# Fitting a helical minibinder to a Mydovirus protein

We start with a helical minibinder of 88 residues that has no well-defined way of sitting on its target, a DUF2829 domain-containing protein from Mydovirus.

Here is the starting design: QNNFKIYAKIVENRLESYLEYRAKGDSARALLMLRYALEHVRKIREEPEKDSARLRKLAESFLEVAEDAPPEDRALLLQIARELEEIA

And here is the target, possibly one domain of the full protein: MKNVNALLEKAEKLVWAEIEKKVTKILLNERNAARGFICCMGGYFWIDSNGDAIDDRAWMNPVFNIFDKYDDAFKLTGIGWRWDLVNGEVVKTTDW

Backbone model:
């Protein structure tokens, strides 16, 4: 008998892995001028080098599409994750 | 590192989410958004650099929402506004 909870947990981890992959690619692309991505408690947004929220841009859509598709199932914004570009590297932390 | 702008944006988003959940009739999540907003207001208190004008504007938004809010929400909305004004 399959363990449905274990399958859902595995599926959720794959969604997070894909989010992290896309966030990392976006932050490392200097043309986007993004310094961070904040995912916290029912919301998410990108920030620039001044710490200001960036208005919607097409380069954000690969990540937003994942949230649109899966947030109802996995409550992705219920955990405080923060990705920042620090000295050319993407650093993931908890912002809670 | 100064997180003021990030935390202020989070508080703004929580007020927007509160209104959305209220419009959907989801009282539990609406109240949860207010509690989360308050947590980040308290994080703003500890930031070394703050923008008083932005904090006052944000407090006014919570006051405006509180005027028409259900009674069970009003105290928390007013508390958030008061704490923002105290920081400002």
């Amino acid at each position: 008998m399959k363990n449905v909870n274990a399958l859902l947990e595995k599926a959720e981890k794959l969604v997070w892995a894909e989010i992290e992959k896309k966030v990392t690619k976006i932050l490392l692309n200097e043309r986007n001028a993004a310094r961070g991505f904040i995912c916290c408690m029912g919301g998410y947004f990108w920030i620039d080098s001044n710490g200001d929220a960036i208005d919607d841009r097409a380069w954000m859509n690969p990540v937003f599409n994942i949230f649109d598709k899966y947030d109802d199932a996995f409550k992705l914004t219920g955990i405080g994750w923060r990705w920042d570009l620090v000295n050319g590297e993407v650093v993931k932390t908890t912002d809670w | 590192q100064n997180n003021f702008k990030i935390y202020a944006k989070i508080v703004e988003n929580r007020l927007e989410s509160y209104l959305e959940y209220r419009a959907k009739g989801d009282s539990a999540r609406a109240l949860l958004m207010l509690r989360y907003a308050l947590e980040h207001v308290r994080k703003i208190r500890e930031e070394p650099e703050k923008d008083s004008a932005r904090l006052r504007k944000l407090a006014e938004s919570f006051l405006e929402v509180a005027e028409d809010a259900p009674p069970e929400d009003r105290a928390l909305l007013l508390q958030i506004a008061r704490e923002l004004e105290e920081i400002a």

All the structures and effects on binding are computed, not measured, and may be mistaken. We compare each design with the best so far, which we call the baseline.

## The surface of helix 1

Our first design makes the binder edits Asn3→Tyr, Ile6→Phe and Asn13→Leu in helix 1, and Tyr36→Met in helix 2. None of the old residues has a contact we can trust. The combination is predicted to be harmful. The binder still has no settled position, so contacts cannot tell us why, and we keep the starting design.

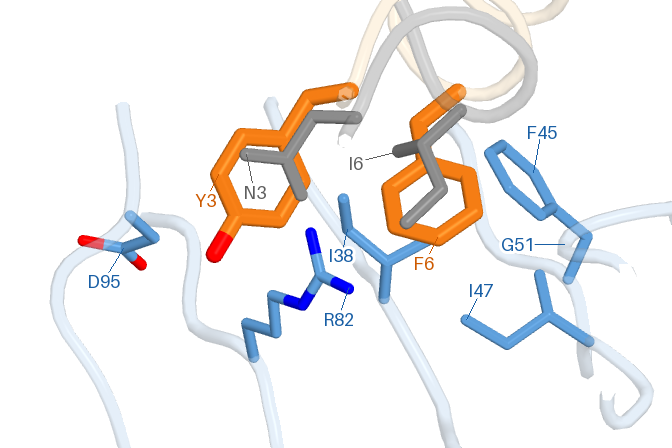
Ile6→Phe and Asn3→Tyr near target Ile38, Phe45, Ile47 and Arg82, with old side chains in gray, new ones in orange and target residues in blue. The close-ups each come from a single predicted structure, whose polar contacts are dashed; some don't hold up in repeat predictions, and the text doesn't count them.

Next comes Lys5→Arg alone, at a helix 1 position with no assignable partner on the target. This edit is predicted to be harmful too. It preserves the positive charge in a broader group, but with the placement still uncertain, we have no structural explanation.

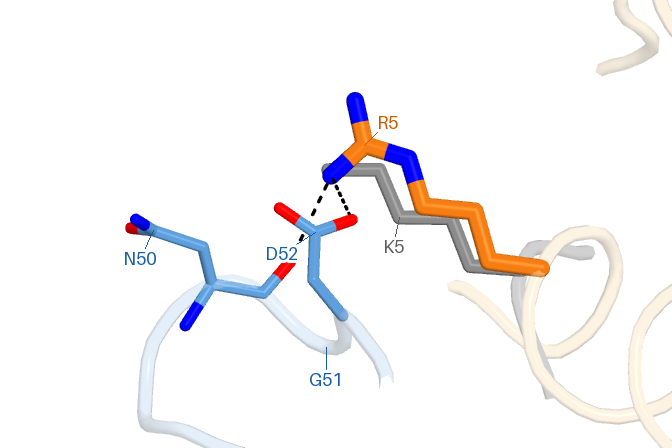
Lys5→Arg with target Asn50, Gly51 and Asp52.

Further along helix 1, Arg14→Asn replaces a long, charged residue, also without reliable contacts, with a short, neutral amide. The edit is predicted to be very helpful. The binder now takes a definite position, in which Asn14 hydrogen-bonds to the backbone of Met41 in a target loop. Plausibly the amide fits close against that loop, where arginine needs too much room. This becomes our baseline.

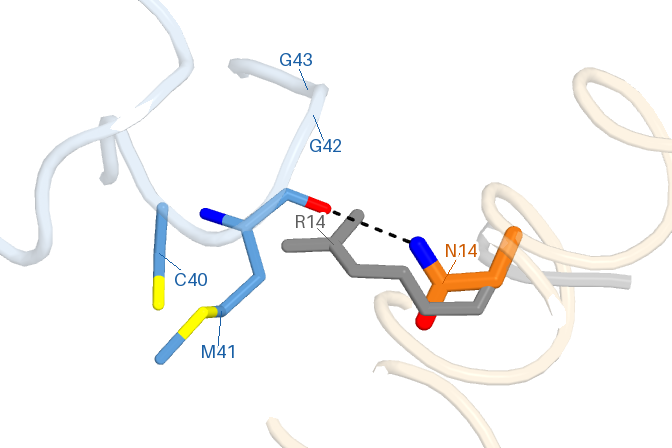
Arg14→Asn with target Cys40, Met41, Gly42 and Gly43.

## Helix 1 against the target's strands and Trp96

Now we combine Ile6→Val, Tyr7→Phe, Ile10→Arg and Met33→Ile. In the baseline, Ile6 rests on target Ile38, Phe45, Ile47 and Trp96, Tyr7 on Trp96, and Ile10 on Cys40 and Phe45. Met33, from helix 2, meets target Gly42. Together the edits are predicted to be very harmful, and the binder loses its defined placement. Arg10 is a natural suspect, since burying a charge against nonpolar side chains is costly, but this design does not isolate it.

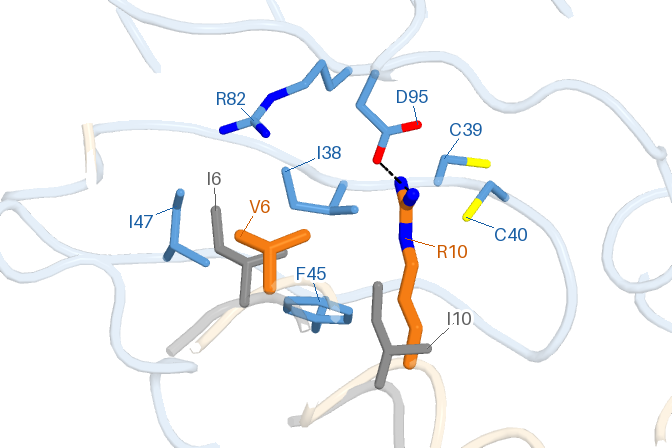
Ile6→Val and Ile10→Arg with target Ile38, Cys40, Phe45 and Ile47.

What about Tyr7→Phe by itself? It removes the hydroxyl from the ring that lies against target Trp96. The prediction is that this is harmless, with no real gain. Phe7 still lies against Trp96, which suggests that the hydroxyl is dispensable. Binder Arg29 also picks up a salt bridge to target Asp72, but the baseline keeps its tyrosine.

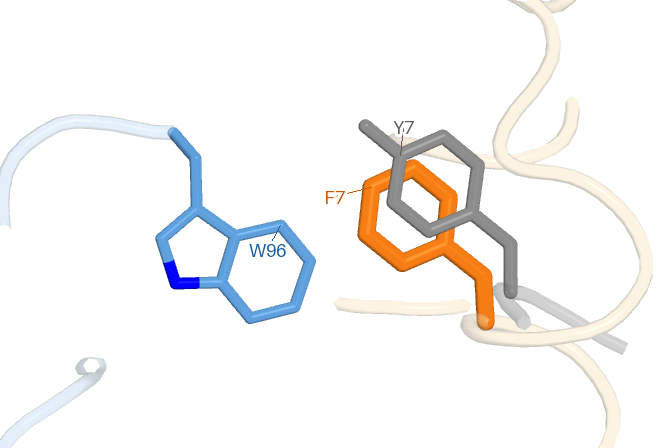
Tyr7→Phe beside target Trp96.

Another design joins Lys5→Thr, Ile6→Val, Tyr7→Thr and His40→Tyr. Lys5 hydrogen-bonds to the backbone of target Asn50, lies along Gly51 and Asp52, and forms a salt bridge with Asp52. Ile6 and Tyr7 make the nonpolar contacts we just met, while His40 has no lasting partner.

This set is predicted to be strongly harmful. The binder shifts, and the hydrogen bonds from Asn3 to target Arg82 and from Asn14 to target Met41 disappear. Thr5 only hydrogen-bonds to Asp52, Val6 keeps the strands but loses Trp96, and Thr7 hardly reaches Trp96. New contacts, including Tyr40 against target Cys40 and Trp96, do not compensate. Shortening so much of helix 1's contact face at once probably unseats it.

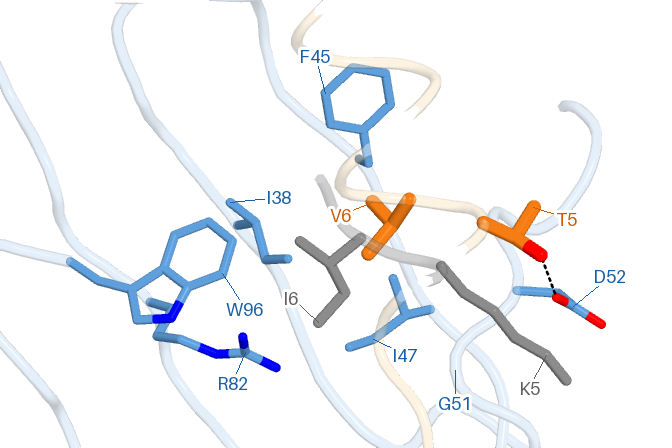
Ile6→Val and Lys5→Thr with target Ile38, Phe45, Ile47 and Asp52.

## Around the target's Met41 loop and the interface rim

On helix 2, Tyr36→His puts a smaller, more polar ring where tyrosine leans on target Met41. It is predicted to be harmless, leaving us about where we were. His36 touches both Cys40 and Met41, and binder Met33 also reaches Met41, while Ile6 loses target Trp96. These changes may simply cancel, and we do not adopt the edit here.

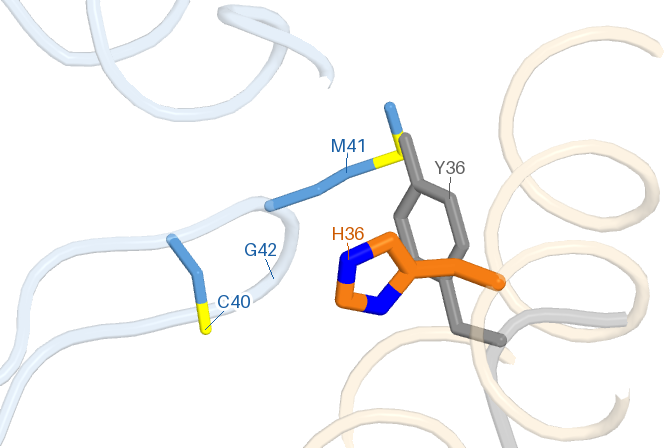
Tyr36→His with target Cys40, Met41 and Gly42.

Consider Asn3→Lys, Val11→Ile, His40→Phe and, in helix 3, Glu67→Lys. Of the old residues, only Asn3 steadily engages the target, through its hydrogen bond to Arg82. The predicted effect is harmful. Lys3 forms a salt bridge with target Asp95 and Phe40 settles against Cys40, Met41 and Trp96, while Ile11 and Lys67 stay out of steady contact. Meanwhile binder Ile6 comes away from target Ile47 and Trp96, so the added contacts may cost some of the central packing.

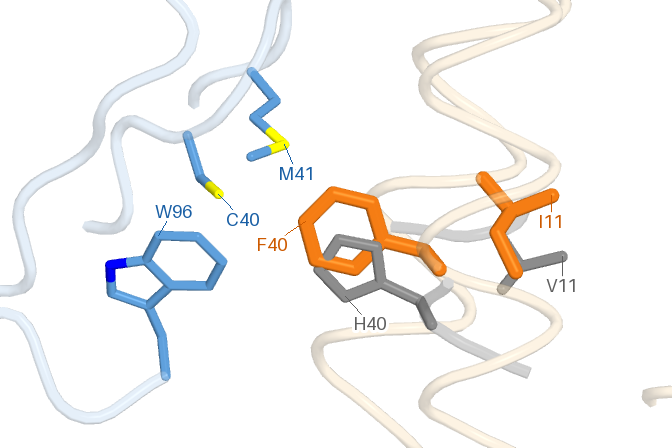
His40→Phe and Val11→Ile with target Cys40, Met41 and Trp96.

Glu39→Phe replaces a helix 2 acid that makes no persistent contact with an aromatic ring. This one is predicted to be harmless but no improvement. Phe39 reaches target Met41, and binder Tyr21 and Leu32 gain contacts around target Asp72, Lys75 and Leu76. Extra contact at the rim apparently adds little, and the baseline stands.

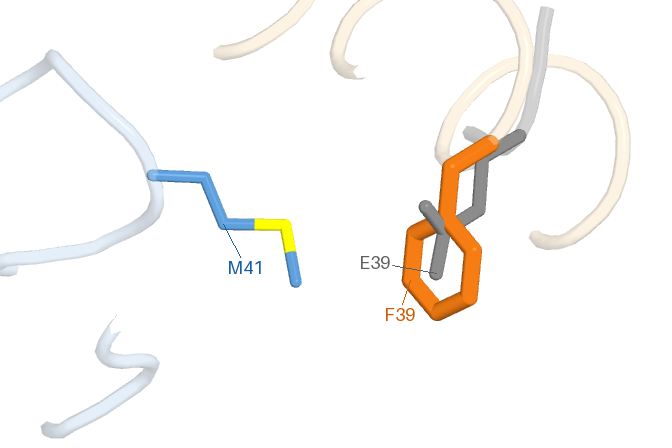
Glu39→Phe beside target Met41.

Now take Lys5→Tyr, Tyr7→Leu, Asn14→Leu and His40→Ile. Lys5 holds the target's Asp52 loop, Tyr7 touches Trp96, Asn14 bonds to the Met41 backbone, and His40 is unengaged. The design is predicted to be very harmful, and no dependable placement remains. Leucine's side chain cannot hydrogen-bond and tyrosine lacks lysine's charge, so lost polar anchors are a likely cause, though we cannot separate the edits.

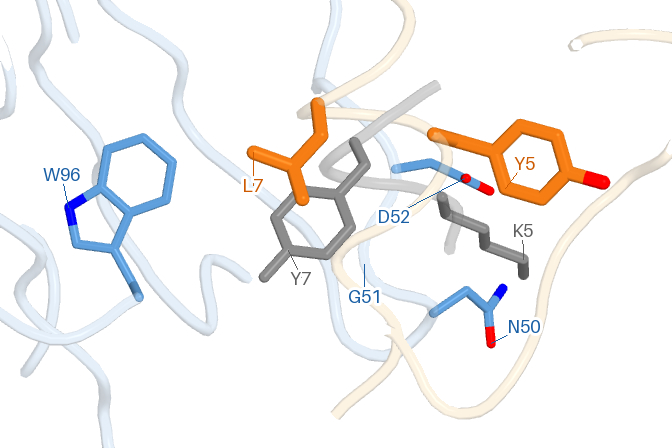
Lys5→Tyr and Tyr7→Leu with target Asn50, Gly51, Asp52 and Trp96.

Lys9→Tyr and His40→Trp add a ring to each contacting helix. Lys9 lies across target Phe45 and Ala53, whereas His40 has no steady partner. The pair is predicted to be harmful. Tyr9 keeps the same neighbors and Trp40 gains target Cys40, Met41 and Trp96, so the contacts offer no clear explanation. We keep neither edit.

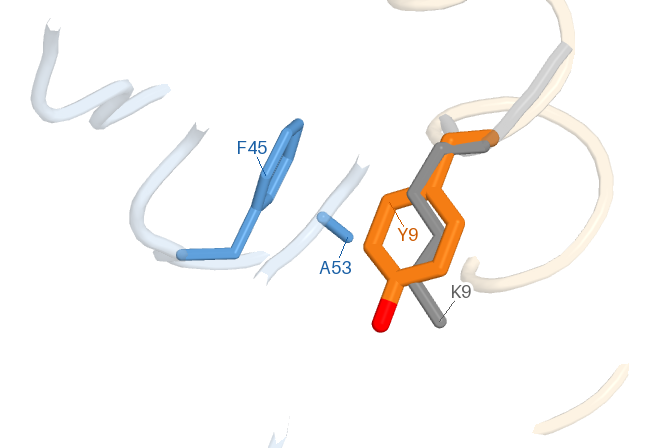
Lys9→Tyr with target Phe45 and Ala53.

The next design carries Ser17→Ala in helix 1 with Leu32→Gly, Tyr36→His and His40→Phe in helix 2. Ser17 grazes target Gly42 and Tyr36 leans on Met41, while Leu32 and His40 make no regular contact.

This combination is predicted to be helpful, and all four edits enter the baseline. His36 stays on Met41, and binder Met33 now joins it there. Ala17, Gly32 and Phe40 just brush target Gly42, Met41 and Trp96, respectively. Smaller side chains may let the loop nestle in more comfortably. No edit earns the credit alone, though: His36 by itself makes little difference, and Phe40 also appears in an unfavorable design.

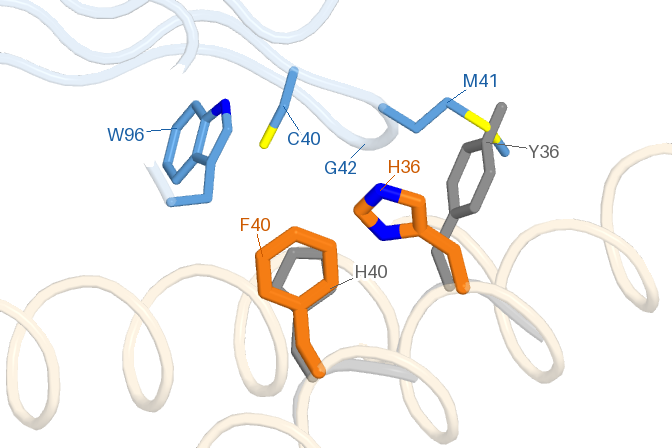
Tyr36→His and His40→Phe with target Cys40, Met41, Gly42 and Trp96.

## The front of helix 1, the strands and the Asp52 loop

From this baseline we try Asn2→Glu and Ile6→Arg. Asn2 sits in the binder's opening loop without a steady partner, and Ile6 now rests on target Ile38 and Ile47. These edits are predicted to be severely harmful. The binder no longer finds a clear position, most likely because a long, charged side chain suits that nonpolar patch poorly. Glu2 could also contribute.

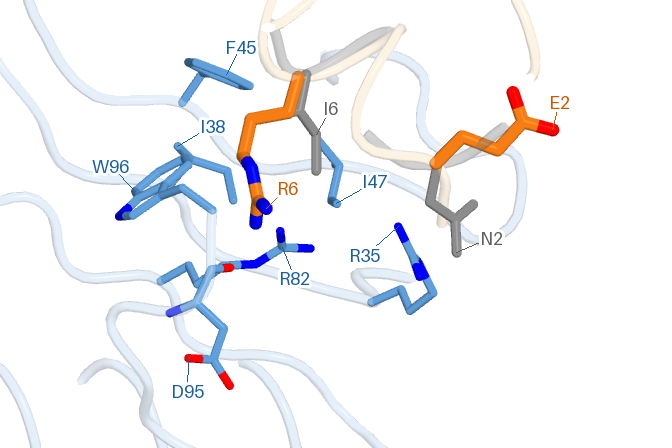
Ile6→Arg and Asn2→Glu, laid onto the earlier design's pose, with target Arg35, Ile38, Phe45, Ile47 and Arg82.

Then we have Lys5→Arg, Ile6→Phe, Met33→Leu and Lys43→Ile. Lys5 grips the target's Asp52 loop, Ile6 meets Ile38 and Ile47, Met33 covers Met41 and Gly42, and Lys43 lightly touches Trp96. A very harmful effect is predicted, again with no trustworthy placement. The first three edits preserve charge or nonpolar character, which hints that shape matters here as well, but any of the four could be responsible.

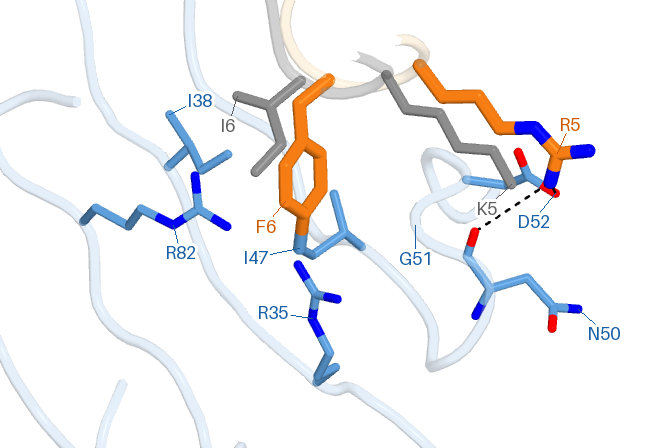
Ile6→Phe and Lys5→Arg with target Ile38, Ile47, Asn50 and Asp52.

Asn3→Ser and Lys5→Arg change the residue that hydrogen-bonds to target Arg82 and the one that engages Asn50, Gly51 and Asp52. Together they are predicted to be highly harmful. Ser3 has no stable contact. Arg5 keeps the packing and the salt bridge, but loses the hydrogen bond to the Asn50 backbone. We can infer that reach and hydrogen-bond geometry matter at this end of the helix, beyond charge alone.

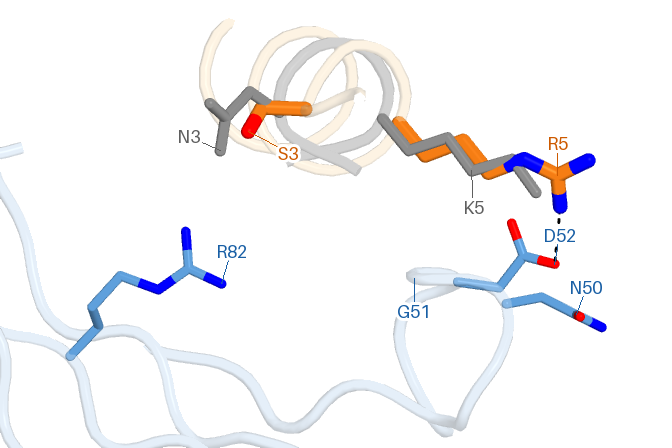
Lys5→Arg and Asn3→Ser with target Asn50, Gly51, Asp52 and Arg82.

What happens with Ile6→Phe and Asn14→Asp? Ile6 sits on target Ile38 and Ile47, and Asn14 bonds to the backbone of Met41. The pair is predicted to be very harmful, and the binder's position becomes uncertain. Phenylalanine may crowd the strands. Aspartate has nearly asparagine's shape, but adds a charge and lacks the amide's hydrogen-bond donor. Either edit could account for the result.

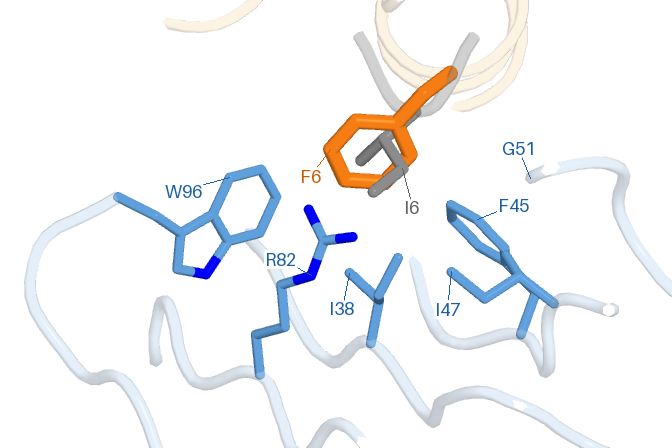
Ile6→Phe with target Ile38, Phe45, Ile47 and Trp96.

Ile6→Val and Ile10→Val each remove one carbon from a branched side chain. Ile6 contacts target Ile38 and Ile47, and Ile10 contacts Cys40, Phe45 and Trp96. The pair is predicted to be helpful, and we keep both. Val6 now meets Ile38, Phe45, Ile47 and Trp96, while Val10 retains Cys40 and Phe45 and gives up Trp96. Perhaps the trimmed helix lies more snugly on the strands. Val6 also appears in two strongly unfavorable designs, so its company seems to matter.

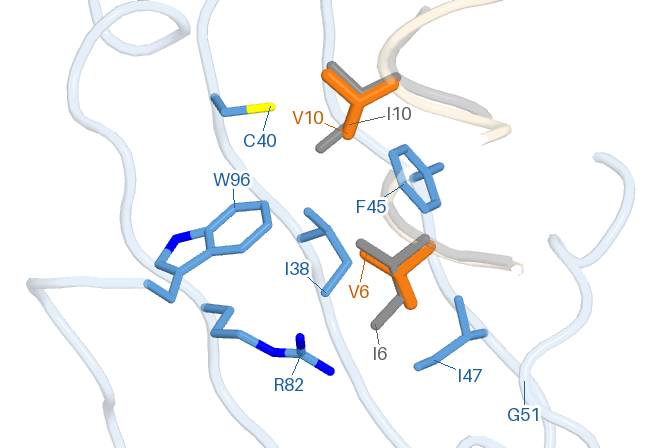
Ile6→Val and Ile10→Val with target Ile38, Cys40, Phe45, Ile47 and Trp96.

## The whole interface

That last design is the best overall. It carries Ile6→Val, Ile10→Val, Arg14→Asn, Ser17→Ala, Leu32→Gly, Tyr36→His and His40→Phe. Together these are predicted to be very helpful relative to the start, and the interface is modelled with confidence.

Here is its sequence: QNNFKVYAKVVENNLEAYLEYRAKGDSARALGMLRHALEFVRKIREEPEKDSARLRKLAESFLEVAEDAPPEDRALLLQIARELEEIA

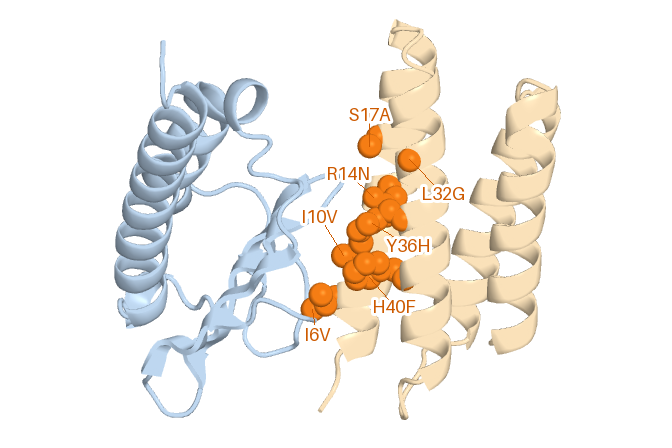
The whole final complex, with the target in pale blue, the binder in pale orange and side chains that differ from the start as orange spheres.

So what does this target want? At the center, the predictions favor small, branched, nonpolar side chains at binder positions 6 and 10, over target Ile38, Cys40, Phe45 and Ile47. Beside them they favor an aromatic ring at 7, tyrosine or phenylalanine, against Trp96, and lysine at 9 across Phe45 and Ala53.

Around that center, they favor precise polar partners. The clearest is Asn14, bonded to the target's Met41 backbone. Asn3 pairs with target Arg82, and Lys5 with the Asn50 backbone and Asp52. On helix 2, the favored design covers the Met41 loop with Met33 and His36, keeps positions 17 and 32 small, rests Phe40 on Trp96, and hydrogen-bonds Lys43 to the Trp96 backbone.

The predictions disfavor charge or extra bulk at 6, arginine at 10, and the tested replacements for Asn3, Lys5 and Asn14, even arginine for lysine. Most of those warnings come from combined edits, so they remain inferences. And adding large rings at the rim, however much more of the target they touch, is not enough to improve predicted binding.